How does a binder grip a surface crowded with negative charge? This site on a DUF5983 family protein from Marinobacter mixes aspartates and glutamates with a few hydrophobic side chains, and covering those acids means replacing the water around them.

Target sequence: MTMTQETATTHTSQVPAFAGIGKVAETYQVLAVSTGHISEQDNLLLLEAANDPDETMVMGRKTGYFIKLYADDTPLNYRHGHSEALKRLIRLALEAGFQMIELDADASMIDGLDVFDW

Starting minibinder, 94 residues: SAQLDRIVETVRRLLVELDPSVAASDDEAEPVSFNRLVSLYMRAAHTRDAAKKIAALHKLLSRFVNFVEAQRSELDDEFIDEVLELYDEVSALQ

Predicted starting complex, target first:
Amino acid sequence: MTMTQETATTHTSQVPAFAGIGKVAETYQVLAVSTGHISEQDNLLLLEAANDPDETMVMGRKTGYFIKLYADDTPLNYRHGHSEALKRLIRLALEAGFQMIELDADASMIDGLDVFDW
Amino acid sequence: SAQLDRIVETVRRLLVELDPSVAASDDEAEPVSFNRLVSLYMRAAHTRDAAKKIAALHKLLSRFVNFVEAQRSELDDEFIDEVLELYDEVSALQ
Repeated sequence: MTMTQETATTHTSQVPAFAGIGKVAETYQVLAVSTGHISEQDNLLLLEAANDPDETMVMGRKTGYFIKLYADDTPLNYRHGHSEALKRLIRLALEAGFQMIELDADASMIDGLDVFDW
Repeated sequence: SAQLDRIVETVRRLLVELDPSVAASDDEAEPVSFNRLVSLYMRAAHTRDAAKKIAALHKLLSRFVNFVEAQRSELDDEFIDEVLELYDEVSALQ
């Protein structure tokens, strides 16, 4: 017996067919690393940025920060005033194809990156 | 639109050309102020809806005008004029 599934589409409020969440092209790959890889001055600047309502690249939370990166504007991803350690981390993340860095106090350290005690 | 794409490209070039140390010579370095301009640019450049992109560009250029006016003695007049012309152009699109 064949159960005909009449189109659930009906009337004027019809939602377009969805191709599947797994085919959405706009996604972000995030690199999660410890806040131990940024300097104390980096942390102060990120905290100030996270509290700025016009800041759209830095978002704060209790355990750290997210930094949104844009591959097509690479020269502008390097935040002014930050340590060479953070700028190097940003460069490495971009080169590896990440669109975001999560700096989290509870995240793992990565061998080969600078380490700061603050 | 081609107009909005050109405006975005021009702002990107101006931000890349801007030397924050030169722009801050009288008013102390303001890393947050330059980083704020970059954040606003990134939002505008990556906003797809035309009306929202125009609004984002207007906010960005308002801040950029304030930034270059505060540093007028340290910046080339041609640079400042270009920022002002972009601001006027975007304001007319509002």

The binder meets the site mainly with its second helix, flanked by the first and third. Every structure and binding outcome here is computed, and none is measured. Each mutant is compared with the parent sequence, the best design up to that point.

## V16L and R43D

The V16L, R43D mutant is predicted to be a far better binder than the parent sequence. On helix 1, the longer L16 keeps valine's contact with target L76 and also reaches target P75, plausibly burying more hydrophobic surface. On helix 2, D43 rests against target T56 as the arginine did, while binder R36 gains a salt bridge to target E55. Neither edit can be credited alone, and both carry forward.

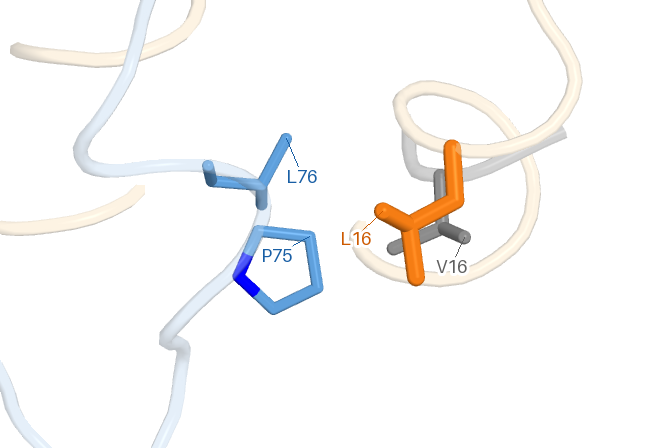
V16L beside target P75 and L76, with the old side chain gray, the new one orange and target residues blue. The close-ups each come from a single predicted structure, whose polar contacts are dashed; only those that persist from model to model count as bonds in the text.

## P20G and A23W

Judged against the parent sequence, P20G with A23W confers about the same predicted binding. Both helix 1 positions only graze target H80 beforehand, and neither holds a steady contact afterward, so they appear peripheral. The parent stays.

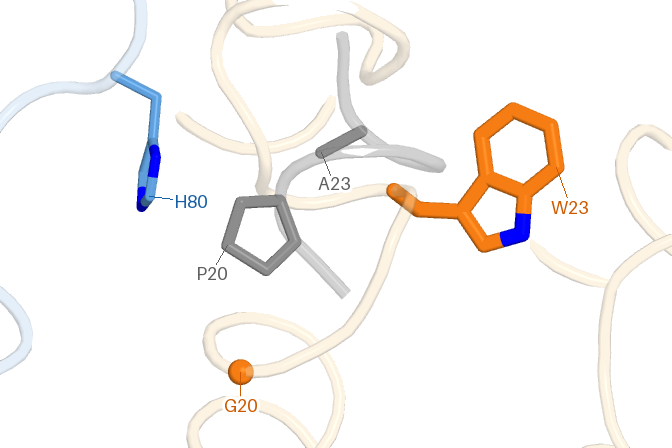
P20G and A23W with target H80.

## L40Q and H46N

Predicted binding after L40Q and H46N is far worse than that of the parent sequence. On helix 2, N46 still touches target Y70 but loses histidine's hydrogen bond to target D72, perhaps because it is shorter. Q40 only brushes target D54, where leucine sat snugly. Binder R36 also loses its bridge to target E55, so the damage may be spread out.

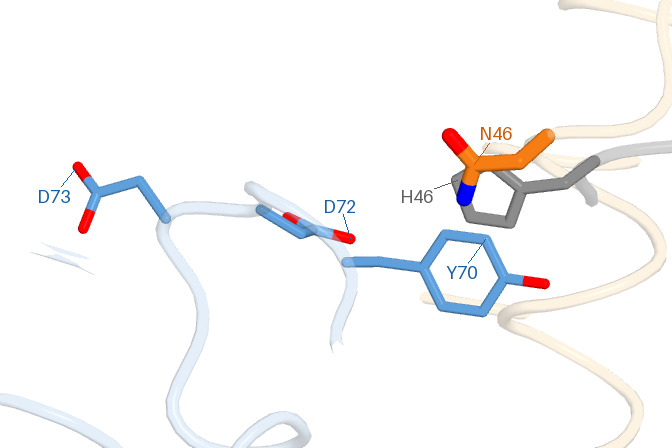
H46N with target Y70, D72 and D73.

## L15V and V32D

The L15V, V32D mutant is modelled as roughly as good a binder as the parent sequence, which is retained. The smaller V15 still meets target L76. D32 puts a negative charge near target E48, but binder R48 regains a starting salt bridge to target E26, possibly offsetting the repulsion.

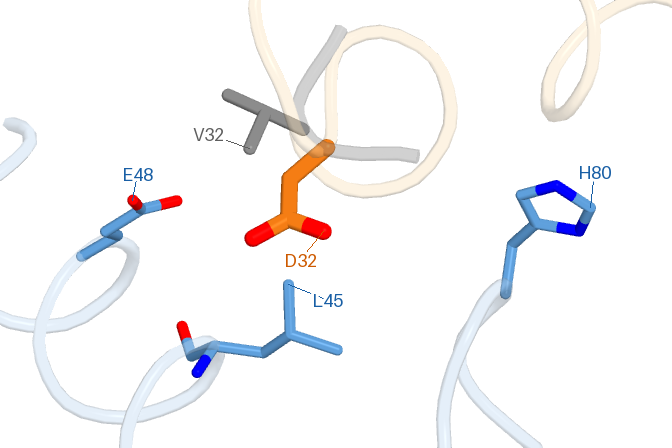
V32D with target L45, E48 and H80.

## L16A, N35T and M42P

Against the parent sequence, L16A, N35T and M42P confer greatly diminished predicted binding. No reliable bound arrangement emerges, so we can only reason from the old contacts. Binder M42 sat among target M57, Y70, D73 and L76, and proline would remove that reach and probably distort helix 2. The other edits shrink a hydrophobic contact and endanger the hydrogen bond from binder N35 to the backbone of target H80.

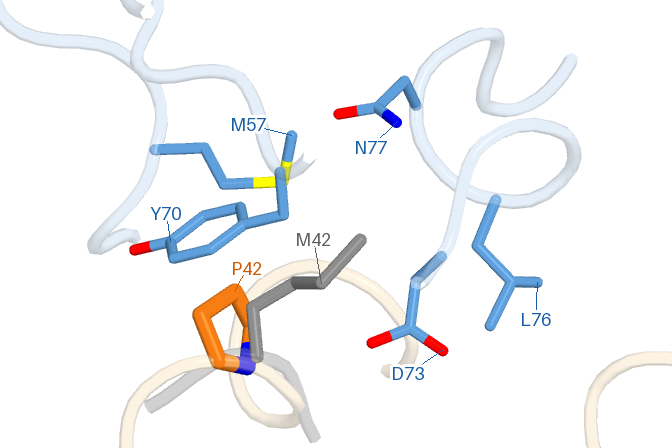
M42P laid onto the parent's pose, with target M57, Y70, D73 and L76.

## V32L and M42Q

With V32L and M42Q, computed binding is worse than the parent's. L32 touches target E48, just as valine did. Q42 keeps target M57 and Y70 but loses target D73 and L76. Glutamine is close to methionine in size, so its polarity is a likely culprit, though the edit is not tested alone.

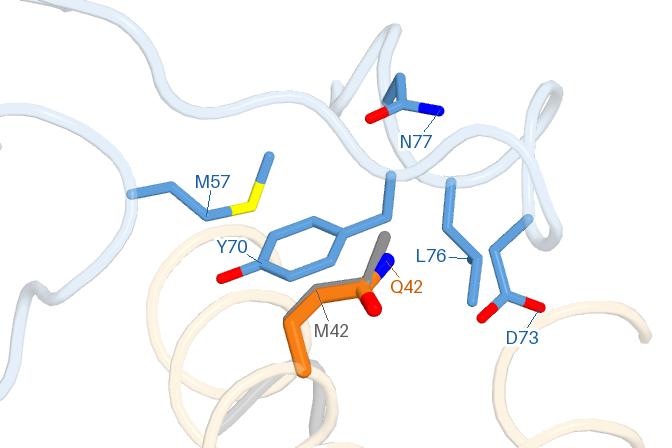
M42Q with target M57, Y70, D73 and L76.

## N35Q, R36H and S39Y

The N35Q, R36H, S39Y mutant is predicted to be a far worse binder than the parent sequence, and its placement is uncertain. In the parent, R36 forms salt bridges with target E48, D52 and E55, while little S39 hydrogen-bonds to target E55 and R79. Histidine is shorter than arginine and mostly neutral, tyrosine may be too bulky, and glutamine could overshoot the backbone of target H80.

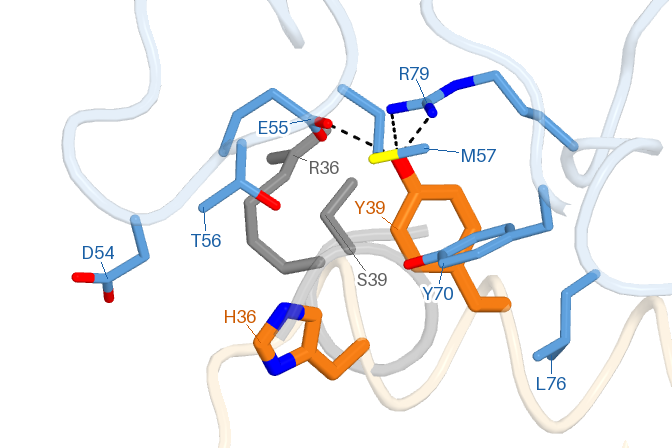
R36H and S39Y with target D54, E55, T56, M57 and R79.

## P31Y, R36H and Y41A

Relative to the parent sequence, P31Y, R36H and Y41A sharply weaken predicted binding. H36 hydrogen-bonds to target D52 but makes none of arginine's salt bridges. A41 gives up tyrosine's hydrogen bond to target D73 and its contact with target L76. Y31 keeps target H80 and adds target G81, apparently too little to cover these helix 2 losses.

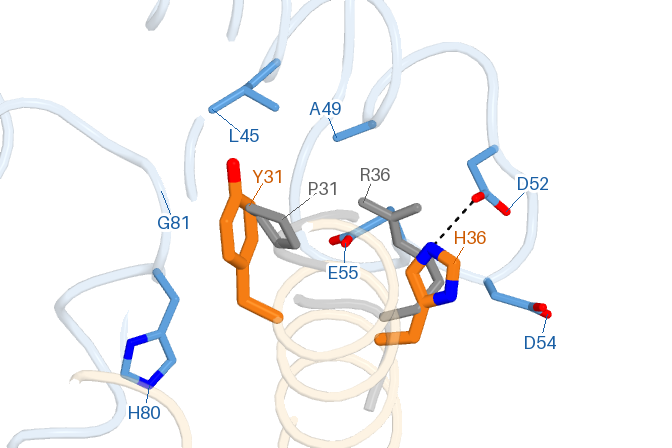
R36H and P31Y with target D52, D54, E55, H80 and G81.

## L15D, V32N and N35S

Expected binding after L15D, V32N and N35S falls far below the parent's, with no trustworthy complex to inspect. Aspartate would place a charge against hydrophobic target L76, and serine may be too short to reach the backbone of target H80. Position 32 accepted aspartate earlier, making V32N the less likely cause.

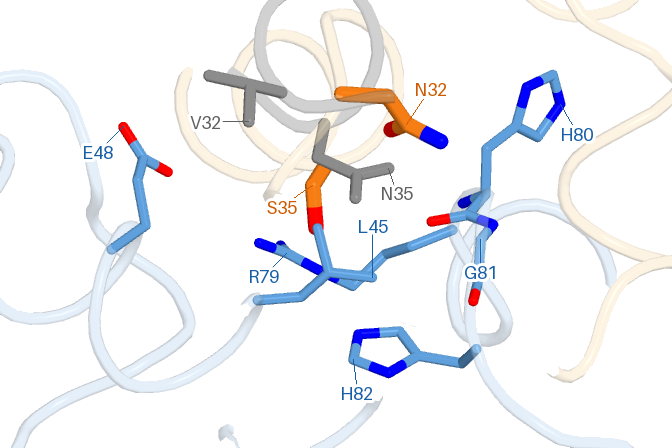
N35S and V32N laid onto the parent's pose, with target L45, E48, R79 and H80.

## E28L, V32L and L84H

The E28L, V32L, L84H mutant is predicted to be a better binder than the parent sequence. Position 32 shifts from target E48 to target L45, pairing leucine with leucine. Nearby, E28L removes a negative charge and lightly brushes target Q41 and G81, while position 84 on helix 4 has no steady contact before or after. Binder D19 and V22 also pick up target H80. V32L appeared in a losing mutant too, so credit belongs to the combination, and all three edits carry forward.

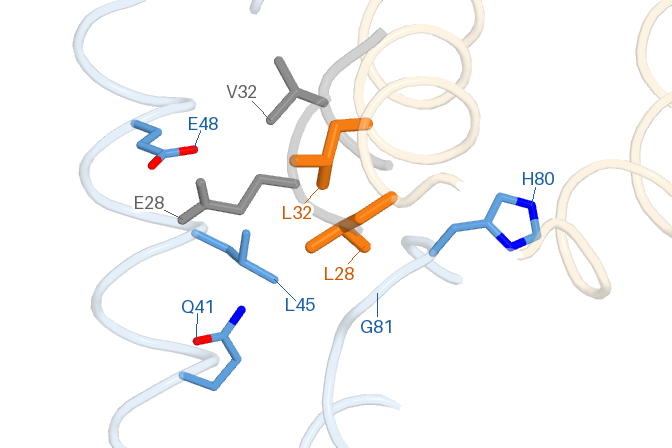
V32L and E28L with target Q41, L45, E48, H80 and G81.

## D26S, R36T and M42L

Judged against the new parent sequence, D26S, R36T and M42L confer diminished predicted binding. T36 offers a hydrogen bond to target E55 in place of salt bridges to target D52 and E55. Branched L42 remains hydrophobic but no longer reaches target M57. Either loss could matter, whereas binder position 26 lies in a loop without steady target contact.

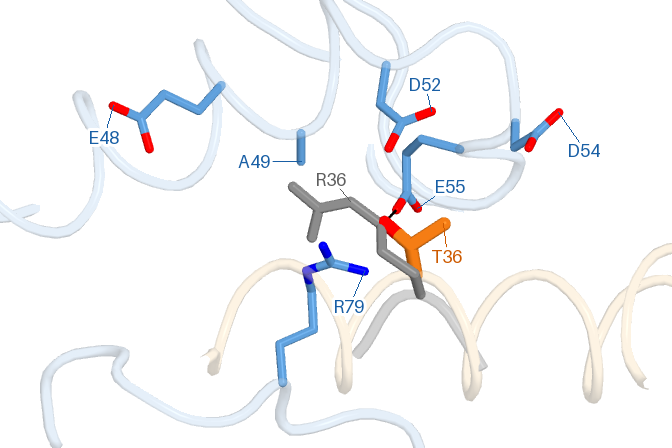
R36T with target A49, D52, D54 and E55.

## L16F, D19L and N35D

Modelled binding after L16F, D19L and N35D is far worse than the parent's. F16 loses target P75 despite its size, and L19 cannot make aspartate's hydrogen bond to target H80. D35 keeps asparagine's contacts and adds a hydrogen bond to target H80, so its contacts do not explain the drop, although burying its charge could be costly.

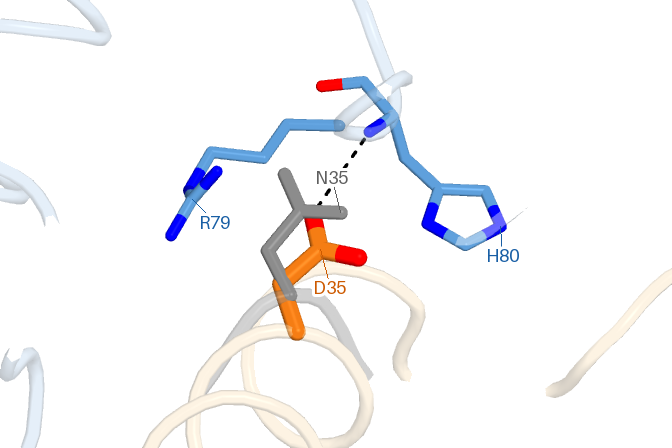
N35D with target R79 and H80.

## R36E and K59L

The R36E, K59L mutant is expected to be a far worse binder than the parent sequence, and it cannot be placed with confidence. E36 would face target D52 and E55 with a like charge, while L59 on helix 3 cannot form lysine's salt bridge to target D54. Lost charge complementarity is the likely explanation.

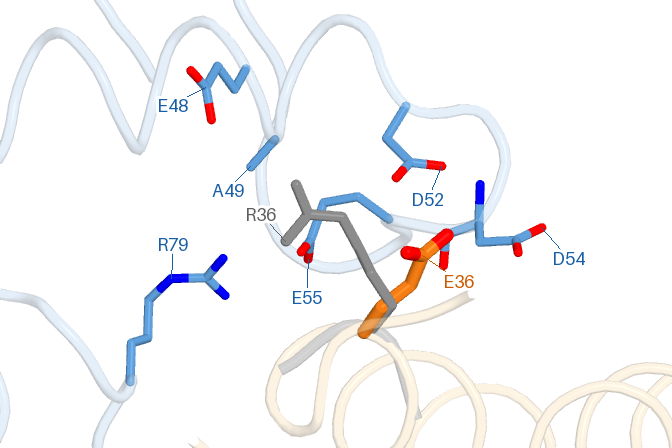
R36E laid onto the parent's pose, with target E48, D52, D54 and E55.

## R12Q and R63H

Compared with the parent sequence, R12Q and R63H reduce predicted binding. On helix 1, Q12 trades a salt bridge with target D73 for a hydrogen bond to target T74. On helix 3, H63 stays on target D54, but also swaps a salt bridge for a hydrogen bond. Neutral partners seem to serve these acids less well.

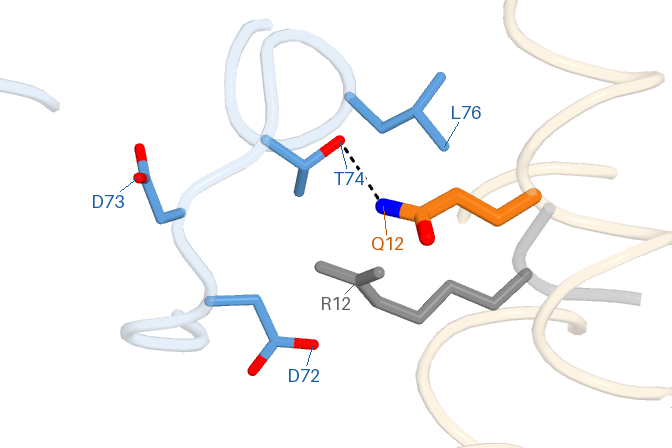
R12Q with target D72, D73, T74 and L76.

## L40V, K59R and R63F

After L40V, K59R and R63F, computed binding is worse than that of the parent sequence. All three positions surround target D54. R59 preserves its salt bridge, F63 touches the acid without balancing its charge, and the shorter V40 hardly reaches it. The latter two edits are therefore the likelier causes.

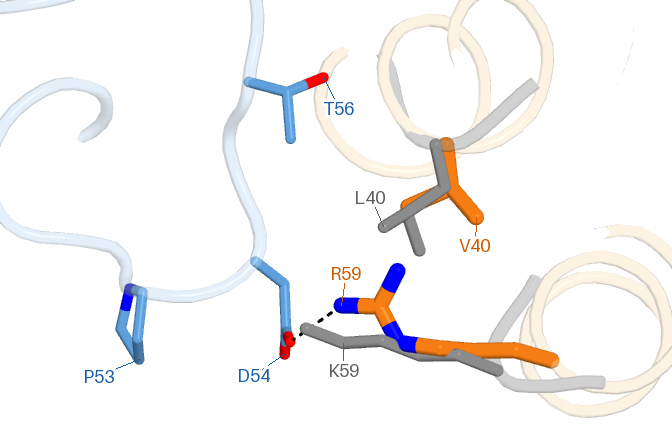
K59R and L40V with target P53, D54 and T56.

## P31E, N35R and R63A

The P31E, N35R, R63A mutant is predicted to be a far worse binder than the parent sequence, and yields no dependable complex. Binder P31 and N35 both sat against target H80, where a long arginine may not fit. E31 brings another acid to an acidic site, and A63 cannot bridge to target D54.

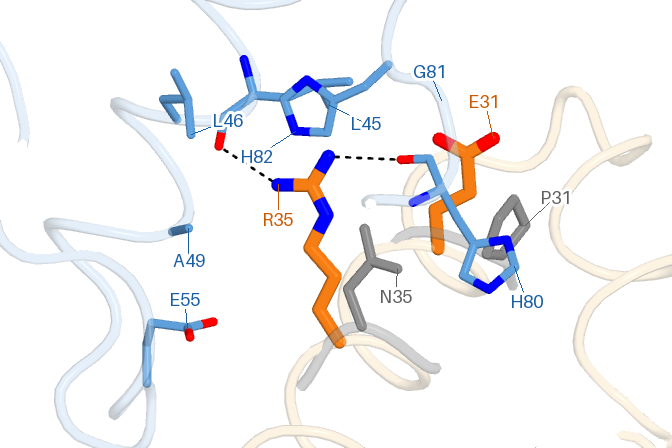
N35R and P31E with target L45, E55, H80 and G81.

## What this target wants

The best design carries V16L, E28L, V32L, R43D and L84H. It is predicted to bind far better than the starting design, with a confidently modelled interface.

Final sequence: SAQLDRIVETVRRLLLELDPSVAASDDLAEPLSFNRLVSLYMDAAHTRDAAKKIAALHKLLSRFVNFVEAQRSELDDEFIDEVHELYDEVSALQ

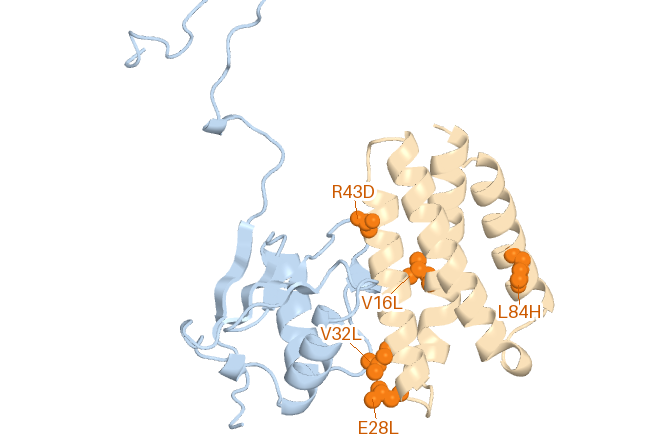
The final complex, with the target pale blue, the binder pale orange and side chains that differ from the start as orange spheres.

The predictions favor long, positive binder side chains aimed at particular acids: R36 at target D52 and E55, K59 and R63 at target D54, and R12 at target D73. Placement seems to matter more than net charge, since R43D belongs to a winning mutant.

They also favor aliphatic side chains on the hydrophobic patches, with binder L16 on target P75 and L76, binder L32 on target L45, and flexible binder M42 between target M57, Y70 and L76. Compact binder N35 and S39 supply hydrogen bonds to the target's loops, while binder L40, Y41 and H46 round out the helix 2 face.

Because the edits come in groups, each position's role is an inference. Still, the predictions argue against neutralizing or reversing the salt bridges above, putting proline or a polar group at binder position 42, and changing the size or charge of binder positions 35 and 39. Binder positions 20 and 23 appear to leave more room for variation.